This site on nuclear receptor 2C2-associated protein, from Fungi incertae sedis, is built mostly of loops that mix exposed hydrophobic side chains with amides and charges of both signs. A nanobody has to cover the greasy parts without leaving the polar groups between them cut off from water and unpaired.

Target sequence: MTSLLNKDCRIKVSSVLNRETTLYGKQFLTDDNEETCWNSESGTPQFIMVDFGRKVLVETIQLMFQGGFVGKTCQLLAWTDDNEFVEMMRFYPEDINPMQIFAENQRQETSRVKIIFESSTDFFGRITVYKLDILGRDV

Starting nanobody: EVKLVESGGGLVQPGGSLRLSCAASGSIRSFHAIGWYRQTPGKQRDLVADIISGVIKFYGDSVKGRFTISRDNTKNTVYLQMNSLKPEDTAVYYCYGILPRGGKYWGQGTQVTVSS

Co-folded model of the target and the binder:
């Protein structure tokens, strides 16, 4: 089980705070720098989408939030050959700063996942993530 | 340790104005978020306004256009200018701050009463 994230993956986020992508953009999810982060706009839902560019088996999702701006109710969706996202799991991060790990059990082959933050611990629905990792296996 | 101290609350007539101040014990530039919540008895705290990363301001829908949040970095103070006050703005107003990768810190609160 290794990180599935590399330079060939394409990441999309639902929004970036004040559209300041140079300060708060998606690139800060995977730069391995705890001083930088993705900040979303206000409103729910927010999401992170990852296109692996290949078929993978996702085993864990790892997220490091800013406490106070944590996804309270979350989904992991996987893209299927039927051209639709299916739910892999629901997960409920704690409102804390350290890295949190969420294990997926369905072993669905996919080339693309979507992490949906349906609600936030922030009153305005904002999400702040310092680090994202996705561990699993290539198919 | 972060300390936040509010001042400027009081009694005001509907349509009036007040300015709240929140003095911080450390540099307000270091906060990920700093701003104001309010609480009416028996209700959850509502986010009134805050400043994210020192520059980006957010306002609750019920106060947008009437309240203005601002900061003075040299005085380590955040202000809430409240104009066109309504009876429903009556609450205890709390300053709060969030440090990067840290928790949320609260002041003791200041009472604002808008007489009907």
């Amino acid at each position: 089980m290794t990180s599935l994230l590399n330079k060939d993956c394409r990441i999309k986020v639902s929004s970036v705070l004040n559209r300041e992508t140079t300060l708060y953009g998606k690139q800060f999810l995977t730069d391995d720098n705890e001083e930088t982060c993705w900040n979303s706009e206000s409103g729910t839902p927010q999401f992170i989408m990852v296109d692996f560019g290949r078929k993978v088996l996702v085993e864990t999702i790892q997220l490091m939030f800013q406490g106070g701006f944590v996804g309270k109710t979350c989904q992991l969706l996987a893209w299927t050959d039927d051209n639709e996202f299916v739910e892999m799991m629901r997960f409920y991060p704690e409102d804390i700063n350290p890295m949190q790990i969420f294990a997926e059990n369905q072993r669905q082959e996919t080339s693309r996942v979507k992490i949906i933050f349906e609600s936030s611990t922030d009153f305005f629905g904002r999400i702040t993530v310092y680090k994202l990792d996705i561990l699993g296996r290539d198919v | 340790e972060v300390k936040l101290v509010e001042s400027g609350g009081g009694l005001v007539q509907p349509g009036g104005s007040l300015r709240l101040s929140c003095a911080a014990s450390g540099s307000i530039r270091s906060f990920h978020a700093i701003g104001w919540y309010r609480q009416t008895p028996g209700k959850q705290r509502d986010l009134v306004a805050d400043i994210i990363s020192g520059v980006i301001k957010f306002y609750g829908d019920s106060v947008k256009g009437r309240f203005t949040i601002s900061r003075d970095n040299t005085k380590n103070t955040v202000y809430l200018q409240m104009n066109s006050l309504k009876p429903e703005d009556t609450a205890v107003y709390y300053c709060y701050g969030i440090l990067p990768r840290g928790g949320k810190y609260w002041g003791q609160g200041t009472q604002v009463t808008v007489s009907s």

Nothing here is measured in a lab: the structures are computed, and each effect is judged from a model's assessment of the interface. Nanobody numbering is sequential along the chain, and each round is compared with the parent sequence, the best design so far.

At the start, the binder's CDR1 rests on target F69, while CDR2 spans target L17, Y24 and R126. Framework L47 meets target F123 and F124, and CDR3 hydrogen-bonds through its backbone to target Q66 and N97.

## Round 1: positions 98 and 103

I98→D and G103→L, both in CDR3, are predicted to be damaging, and the parent sequence stays. I98 lies against target F69, whereas aspartate only grazes Q66, G67 and F69. Position 103 skims target N97 either way. Trading a hydrophobic contact for a carboxylate beside an aromatic ring is a plausible cost, though the leucine may contribute.

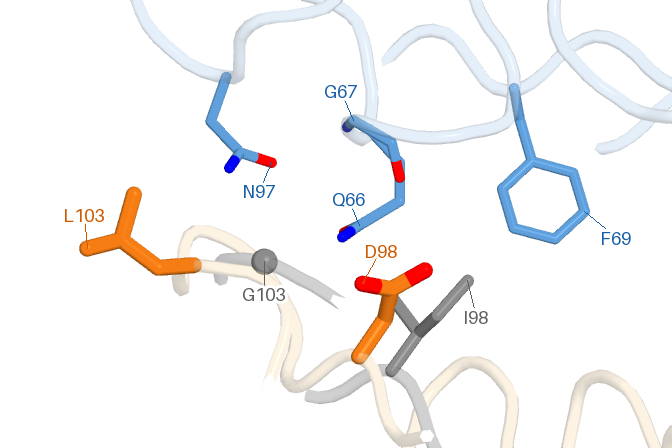
I98→D and G103→L near target Q66, G67, F69 and N97, with old side chains gray, new ones orange and target residues blue. Each close-up shows one of several predicted models, with close polar atoms joined by dashes; the text goes by what most predictions agree on, which may be fewer bonds.

## Round 2: position 102

With G102→I in CDR3, computed binding goes down, and the edit is dropped. The glycine's backbone hydrogen-bonds to target Q66 and N97; with isoleucine, the model cannot place the nanobody reliably. This close backbone approach may need glycine's flexibility or its lack of a side chain.

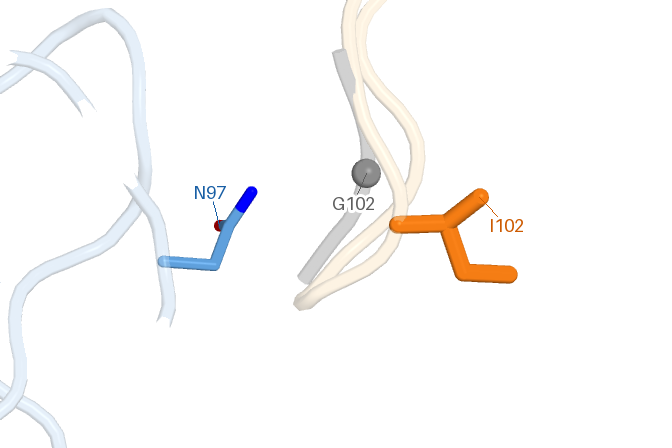
G102→I beside target N97.

## Round 3: position 100

P100→A in CDR3 is predicted to be advantageous and joins the parent sequence. Proline and alanine alike only brush target Q66 and Y130, so the differences lie elsewhere. Binder H32 gains a hydrogen bond to target T128, while backbone bonds from binder R101 to target N97 and binder G102 to target Q66 disappear. Removing proline's ring may let the loop settle differently.

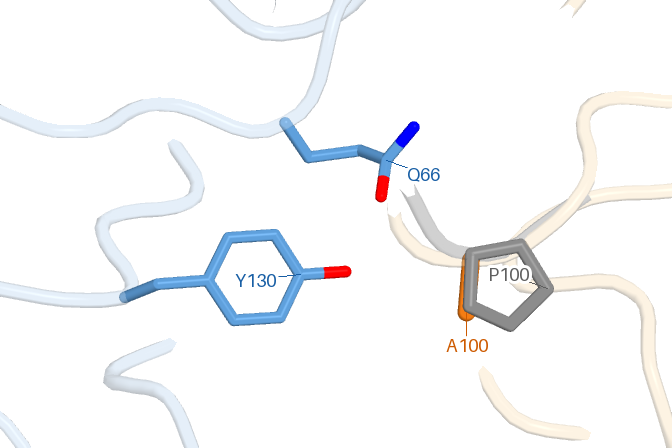
P100→A with target Q66 and Y130.

## Round 4: position 33

A33→H in CDR1 is expected to hurt badly and is not kept. Alanine's methyl group sits against target F69, and the histidine variant has no dependable predicted structure for the complex. A larger, polar ring probably does not fit so close to the phenylalanine.

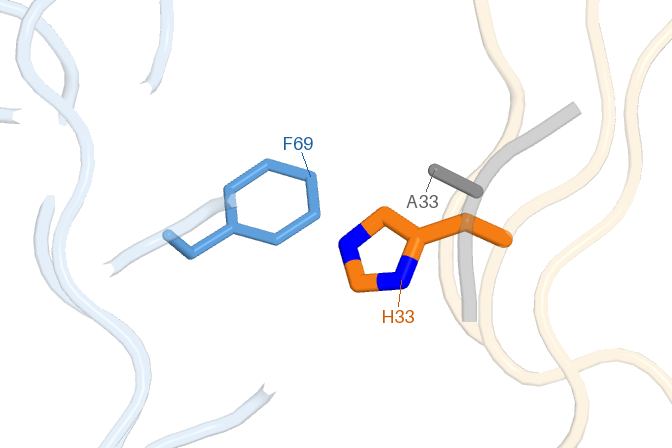
A33→H beside target F69.

## Round 5: positions 101 and 102

R101→L with G102→N, in CDR3, makes the nanobody far less likely to bind, by the model, so the parent sequence stands. R101 lies along target E34 and Y130, hydrogen-bonding to the E34 backbone and, through its own backbone, to Q66. G102 bonds to target N97. The variant cannot be placed with confidence. Leucine lacks arginine's reach and polar tip, but losing the glycine could be enough.

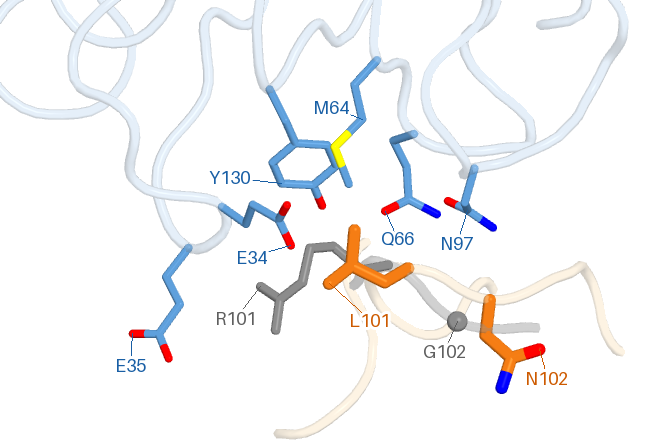
R101→L and G102→N among target E34, E35, M64, Q66, N97 and Y130.

## Round 6: positions 58 and 101

Computed binding falls sharply with F58→S in CDR2 and R101→Y in CDR3, and neither is retained. F58 covers target L17, S42, F124 and R126, while R101 reaches toward the target's acidic E34 and E35. Serine removes the ring, and tyrosine replaces a flexible cation with a stiff, neutral group. With the resulting arrangement uncertain, their effects cannot be separated.

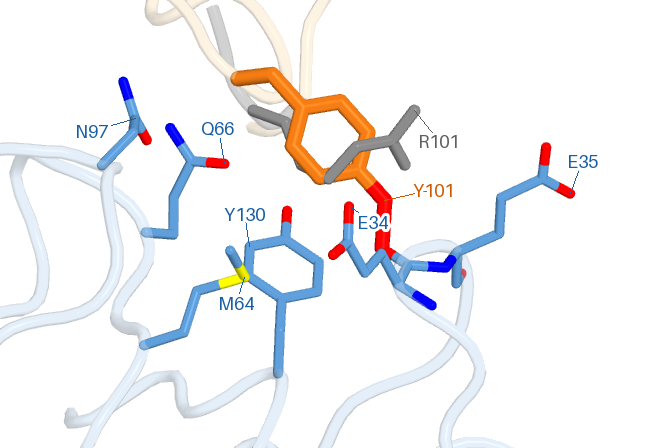
R101→Y among target E34, E35, M64, Q66, N97 and Y130.

## Round 7: position 102

G102→L in CDR3 is predicted to be severely damaging and is discarded. The glycine's backbone bond to target N97 gives way to a complex the model cannot resolve. Leucine branches farther from the backbone than isoleucine, yet both lose, suggesting that the trouble is having a sizable side chain here at all.

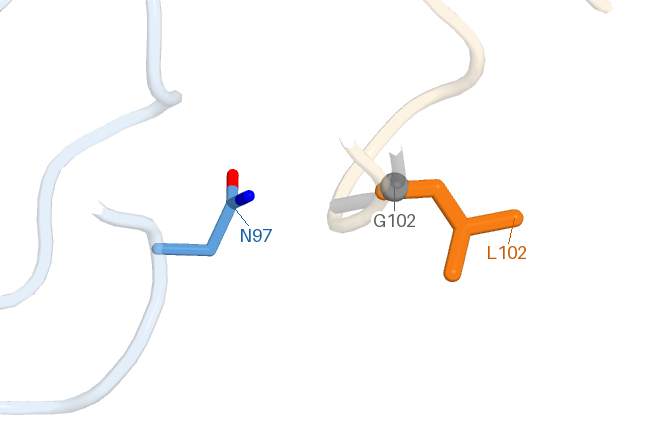
G102→L beside target N97.

## Round 8: positions 50 and 101

D50→N in CDR2 together with R101→F in CDR3 is expected to hurt greatly, leaving the parent sequence unchanged. D50 forms a salt bridge with target R126, though it also lies near the like-charged target D122. Asparagine gives up that charge, and phenylalanine cannot make R101's side-chain hydrogen bond to target E34. No trustworthy binding mode emerges, and either loss could be responsible.

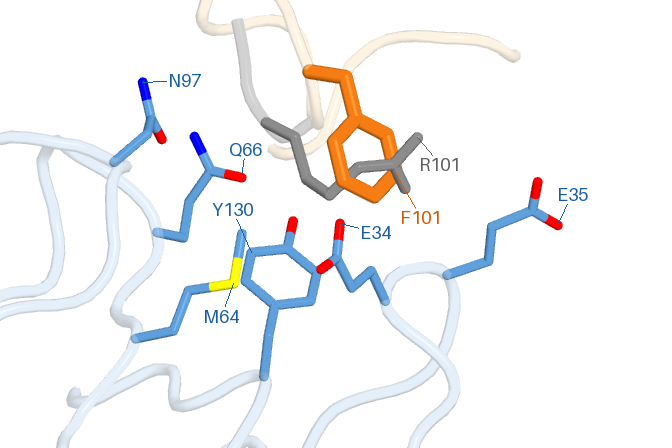
R101→F, with the variant laid onto the earlier design's pose, among target E34, E35, M64, Q66, N97 and Y130.

## Round 9: positions 52 and 56

The CDR2 pair I52→W and I56→Y sends computed binding steeply down and is set aside. Tryptophan keeps I52's contacts with target L17, F69 and R126 and adds N39. Tyrosine keeps I56's contacts with target L17 and N18, adds Y24 and hydrogen-bonds to E20. Binder I98 also gains contact with target Q66. These additions do not explain the decline; the large rings may fit only with strain.

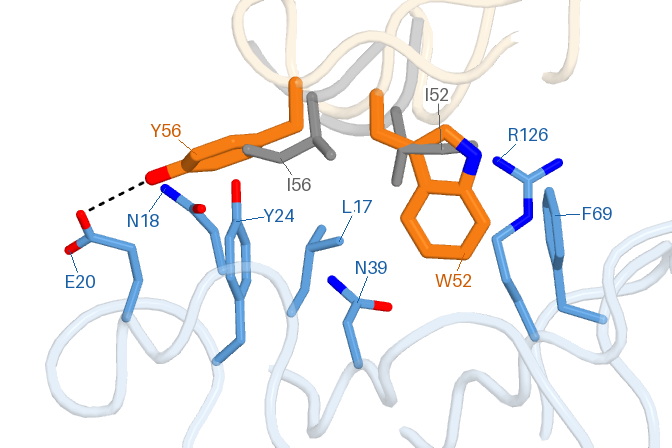
I52→W and I56→Y with target L17, N18, E20, Y24, N39, F69 and R126.

## Round 10: positions 32 and 50

By the model, H32→D in CDR1 with D50→E in CDR2 leaves binding much less likely, and the parent sequence is retained. H32 nestles against target Q66, F69 and T128, hydrogen-bonding to the threonine, while D50 pairs with target R126. The variant's position is unreliable. Aspartate would put a charge beside F69, and glutamate lengthens the salt-bridging arm; either might disturb the fit.

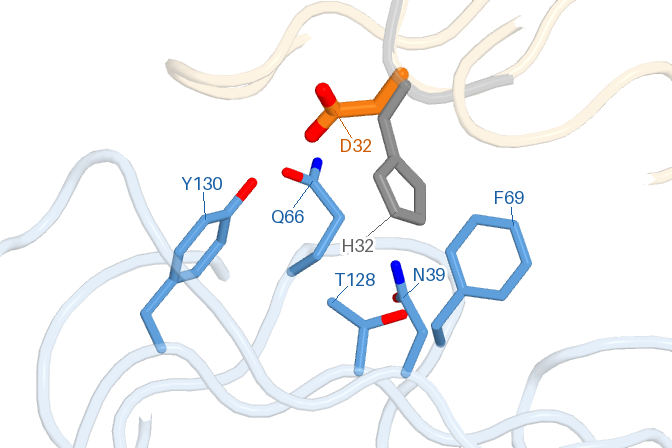
H32→D, with the variant laid onto the earlier design's pose, near target N39, Q66, F69, T128 and Y130.

## Round 11: positions 52 and 56

I52→L and I56→A in CDR2 are expected to help, and both enter the parent sequence. Leucine stays on target L17 and F69 but leaves R126. Alanine keeps target L17 and lets go of N18. The hydrophobic partners remain while polar ones are released, so a less crowded loop may seat better. Neither edit can be credited separately.

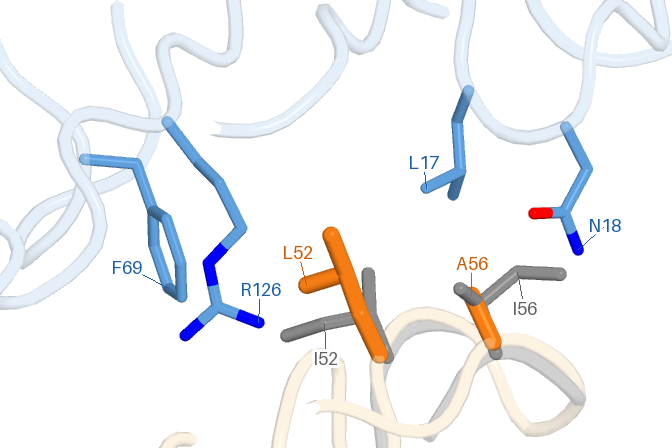
I52→L and I56→A with target L17, N18, F69 and R126.

## Round 12: positions 52 and 58

Combining L52→Y and F58→I in CDR2 lowers computed binding, so the pair is rejected. Tyrosine keeps leucine's contacts, reaches target R126, and hydrogen-bonds to target N39 and T128. Binder H32 also gains a bond to N39. Isoleucine retains only target F124 from the patch F58 covers. The cause is not isolated, but an aromatic at 52 again accompanies more contacts and a poorer prediction.

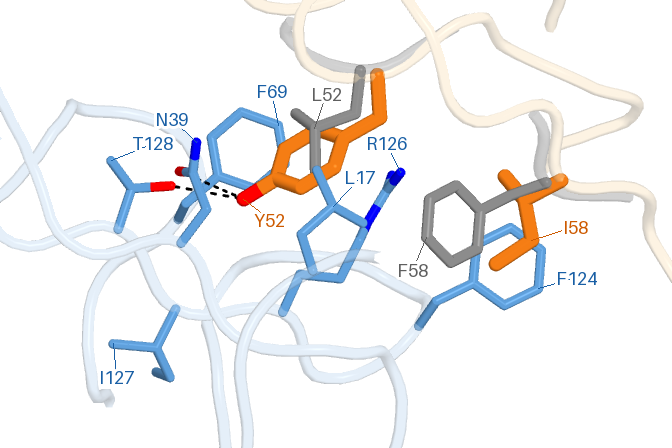
L52→Y and F58→I with target L17, N39, F69, F124, R126, I127 and T128.

## Round 13: positions 32 and 101

H32→L in CDR1 and R101→N in CDR3 are predicted to be very damaging together, and are not carried forward. Leucine cannot reproduce histidine's hydrogen bond to target T128. Asparagine is polar, but probably too short to lie along target Y130 and reach the E34 backbone as arginine does. The model finds no convincing complex, leaving each edit's share unknown.

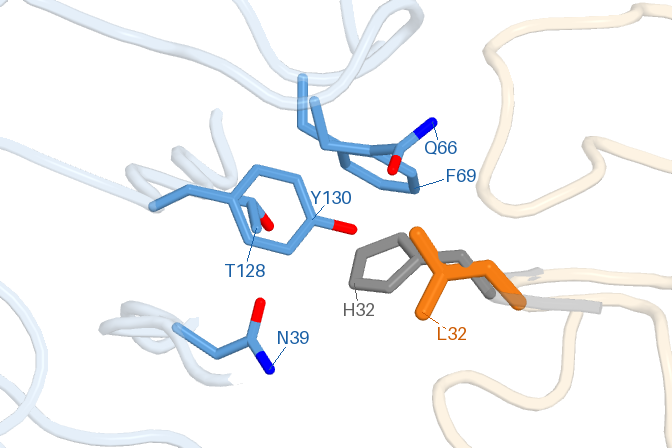
H32→L near target N39, Q66, F69, T128 and Y130.

## Round 14: position 58

F58→A in CDR2 is predicted to be tolerated, with essentially no change, and the parent sequence keeps phenylalanine. Alanine still touches target F124 but loses L17, S42 and R126. The ring's broad coverage therefore seems dispensable. That shifts suspicion in rounds 6 and 12 toward R101→Y and L52→Y, although serine and isoleucine need not behave like alanine.

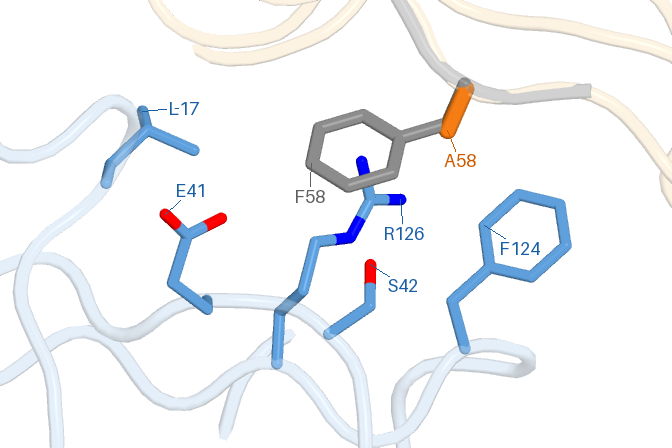
F58→A with target L17, E41, S42, F124 and R126.

## Round 15: positions 50 and 58

The model finds binding far less likely with D50→H and F58→V in CDR2, and the parent sequence holds. Histidine removes the negative charge facing target R126, valine shrinks the side chain over target L17 and F124, and the placement becomes uncertain. Since alanine is tolerated at 58, the loss of aspartate is the likelier cause.

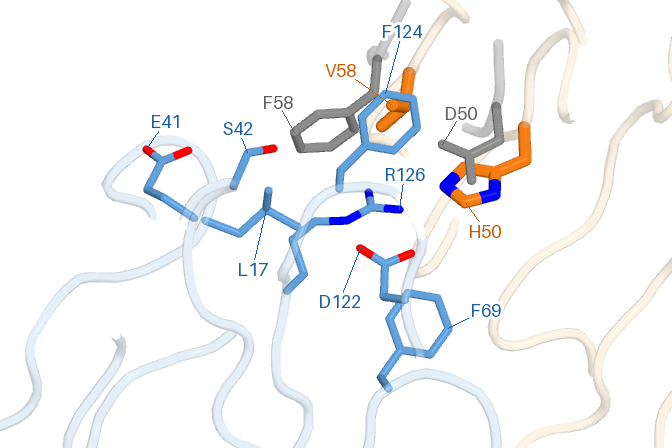
D50→H and F58→V with target L17, E41, S42, F69, D122, F124 and R126.

## Round 16: positions 50 and 56

D50→E plus A56→Q, both in CDR2, brings a large drop in computed binding and goes no further. Glutamate preserves the salt bridge to target R126 and remains near D122. Glutamine keeps target L17 and adds a hydrogen bond to N18, while binder F58 loses target S42. The contacts offer little explanation. Both side chains grow, which may push the loop out of its preferred position.

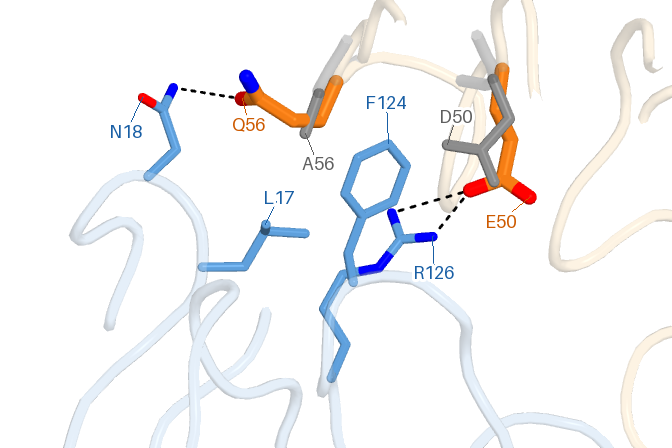
D50→E and A56→Q with target L17, N18, F124 and R126.

## Round 17: positions 53 and 55

Computed binding goes up with S53→V and V55→I in CDR2, giving a new parent sequence. Valine keeps serine's contact with target Y24 but gives up its hydrogen bond to N39. At 55, where valine only skirts target N18 and Y24, isoleucine rests against Y24. Better hydrophobic cover of the tyrosine ring plausibly outweighs the lost bond, though the edits are tested only together.

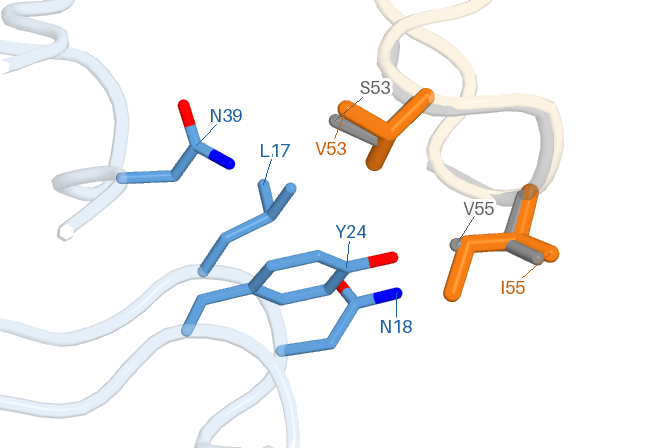
S53→V and V55→I with target L17, N18, Y24 and N39.

## Round 18: position 29

R29→L in CDR1 is expected to be about neutral and is not adopted. Neither side chain makes lasting contact with the target, which fits the small consequence of exchanging a charge for a hydrophobic group here.

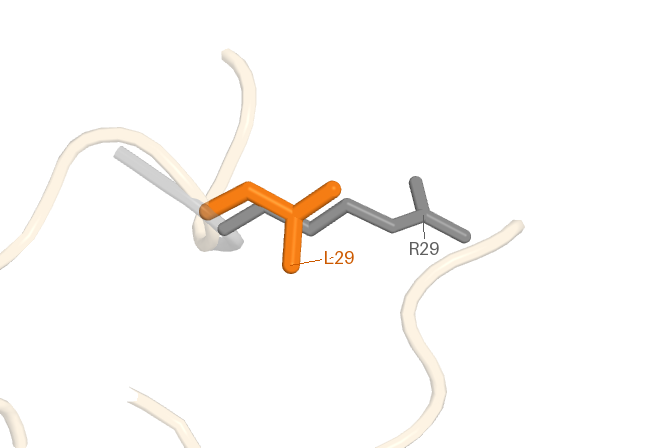
R29→L, with no target residue close enough to be drawn.

## What this target wants

The best design is the parent sequence from round 17, carrying I52→L, S53→V, V55→I, I56→A and P100→A. Its interface is confidently modelled, and it is predicted to bind far better than the starting nanobody.

Final nanobody: EVKLVESGGGLVQPGGSLRLSCAASGSIRSFHAIGWYRQTPGKQRDLVADILVGIAKFYGDSVKGRFTISRDNTKNTVYLQMNSLKPEDTAVYYCYGILARGGKYWGQGTQVTVSS

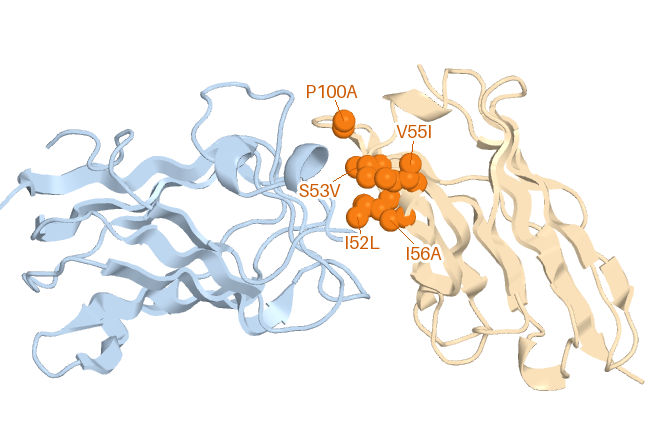
The whole final complex, with the target pale blue, the binder pale orange and side chains that differ from the start as orange spheres.

The predictions favor compact hydrophobic side chains on the target's exposed greasy residues. Binder A33, L52 and I98 surround target F69, L52 and A56 meet target L17, and V53 and I55 cover target Y24. Binder L47 and F58 lie over target F124, although alanine serves about as well at 58.

The favored polar contacts are binder H32 bonding to target T128, binder D50 pairing with target R126, and the backbone of binder L99, R101 and G102 bonding to target Q66 and N97. In the final model, binder R101 also lies along target E35 and Y130, and binder K104 forms a salt bridge with target D95. Every variant replacing H32, D50 or R101 fares much worse, but always with a second edit, so keeping each is a prudent inference.

Single edits give the firmest guidance: the model prefers glycine at 102, alanine over histidine at 33, and alanine over proline at 100. Paired edits argue against aromatics at 52, long or bulky side chains at 56 and an acid at 98. Above all, the predictions favor a close, uncrowded fit over extra hydrogen bonds gained by enlarging CDR2 side chains.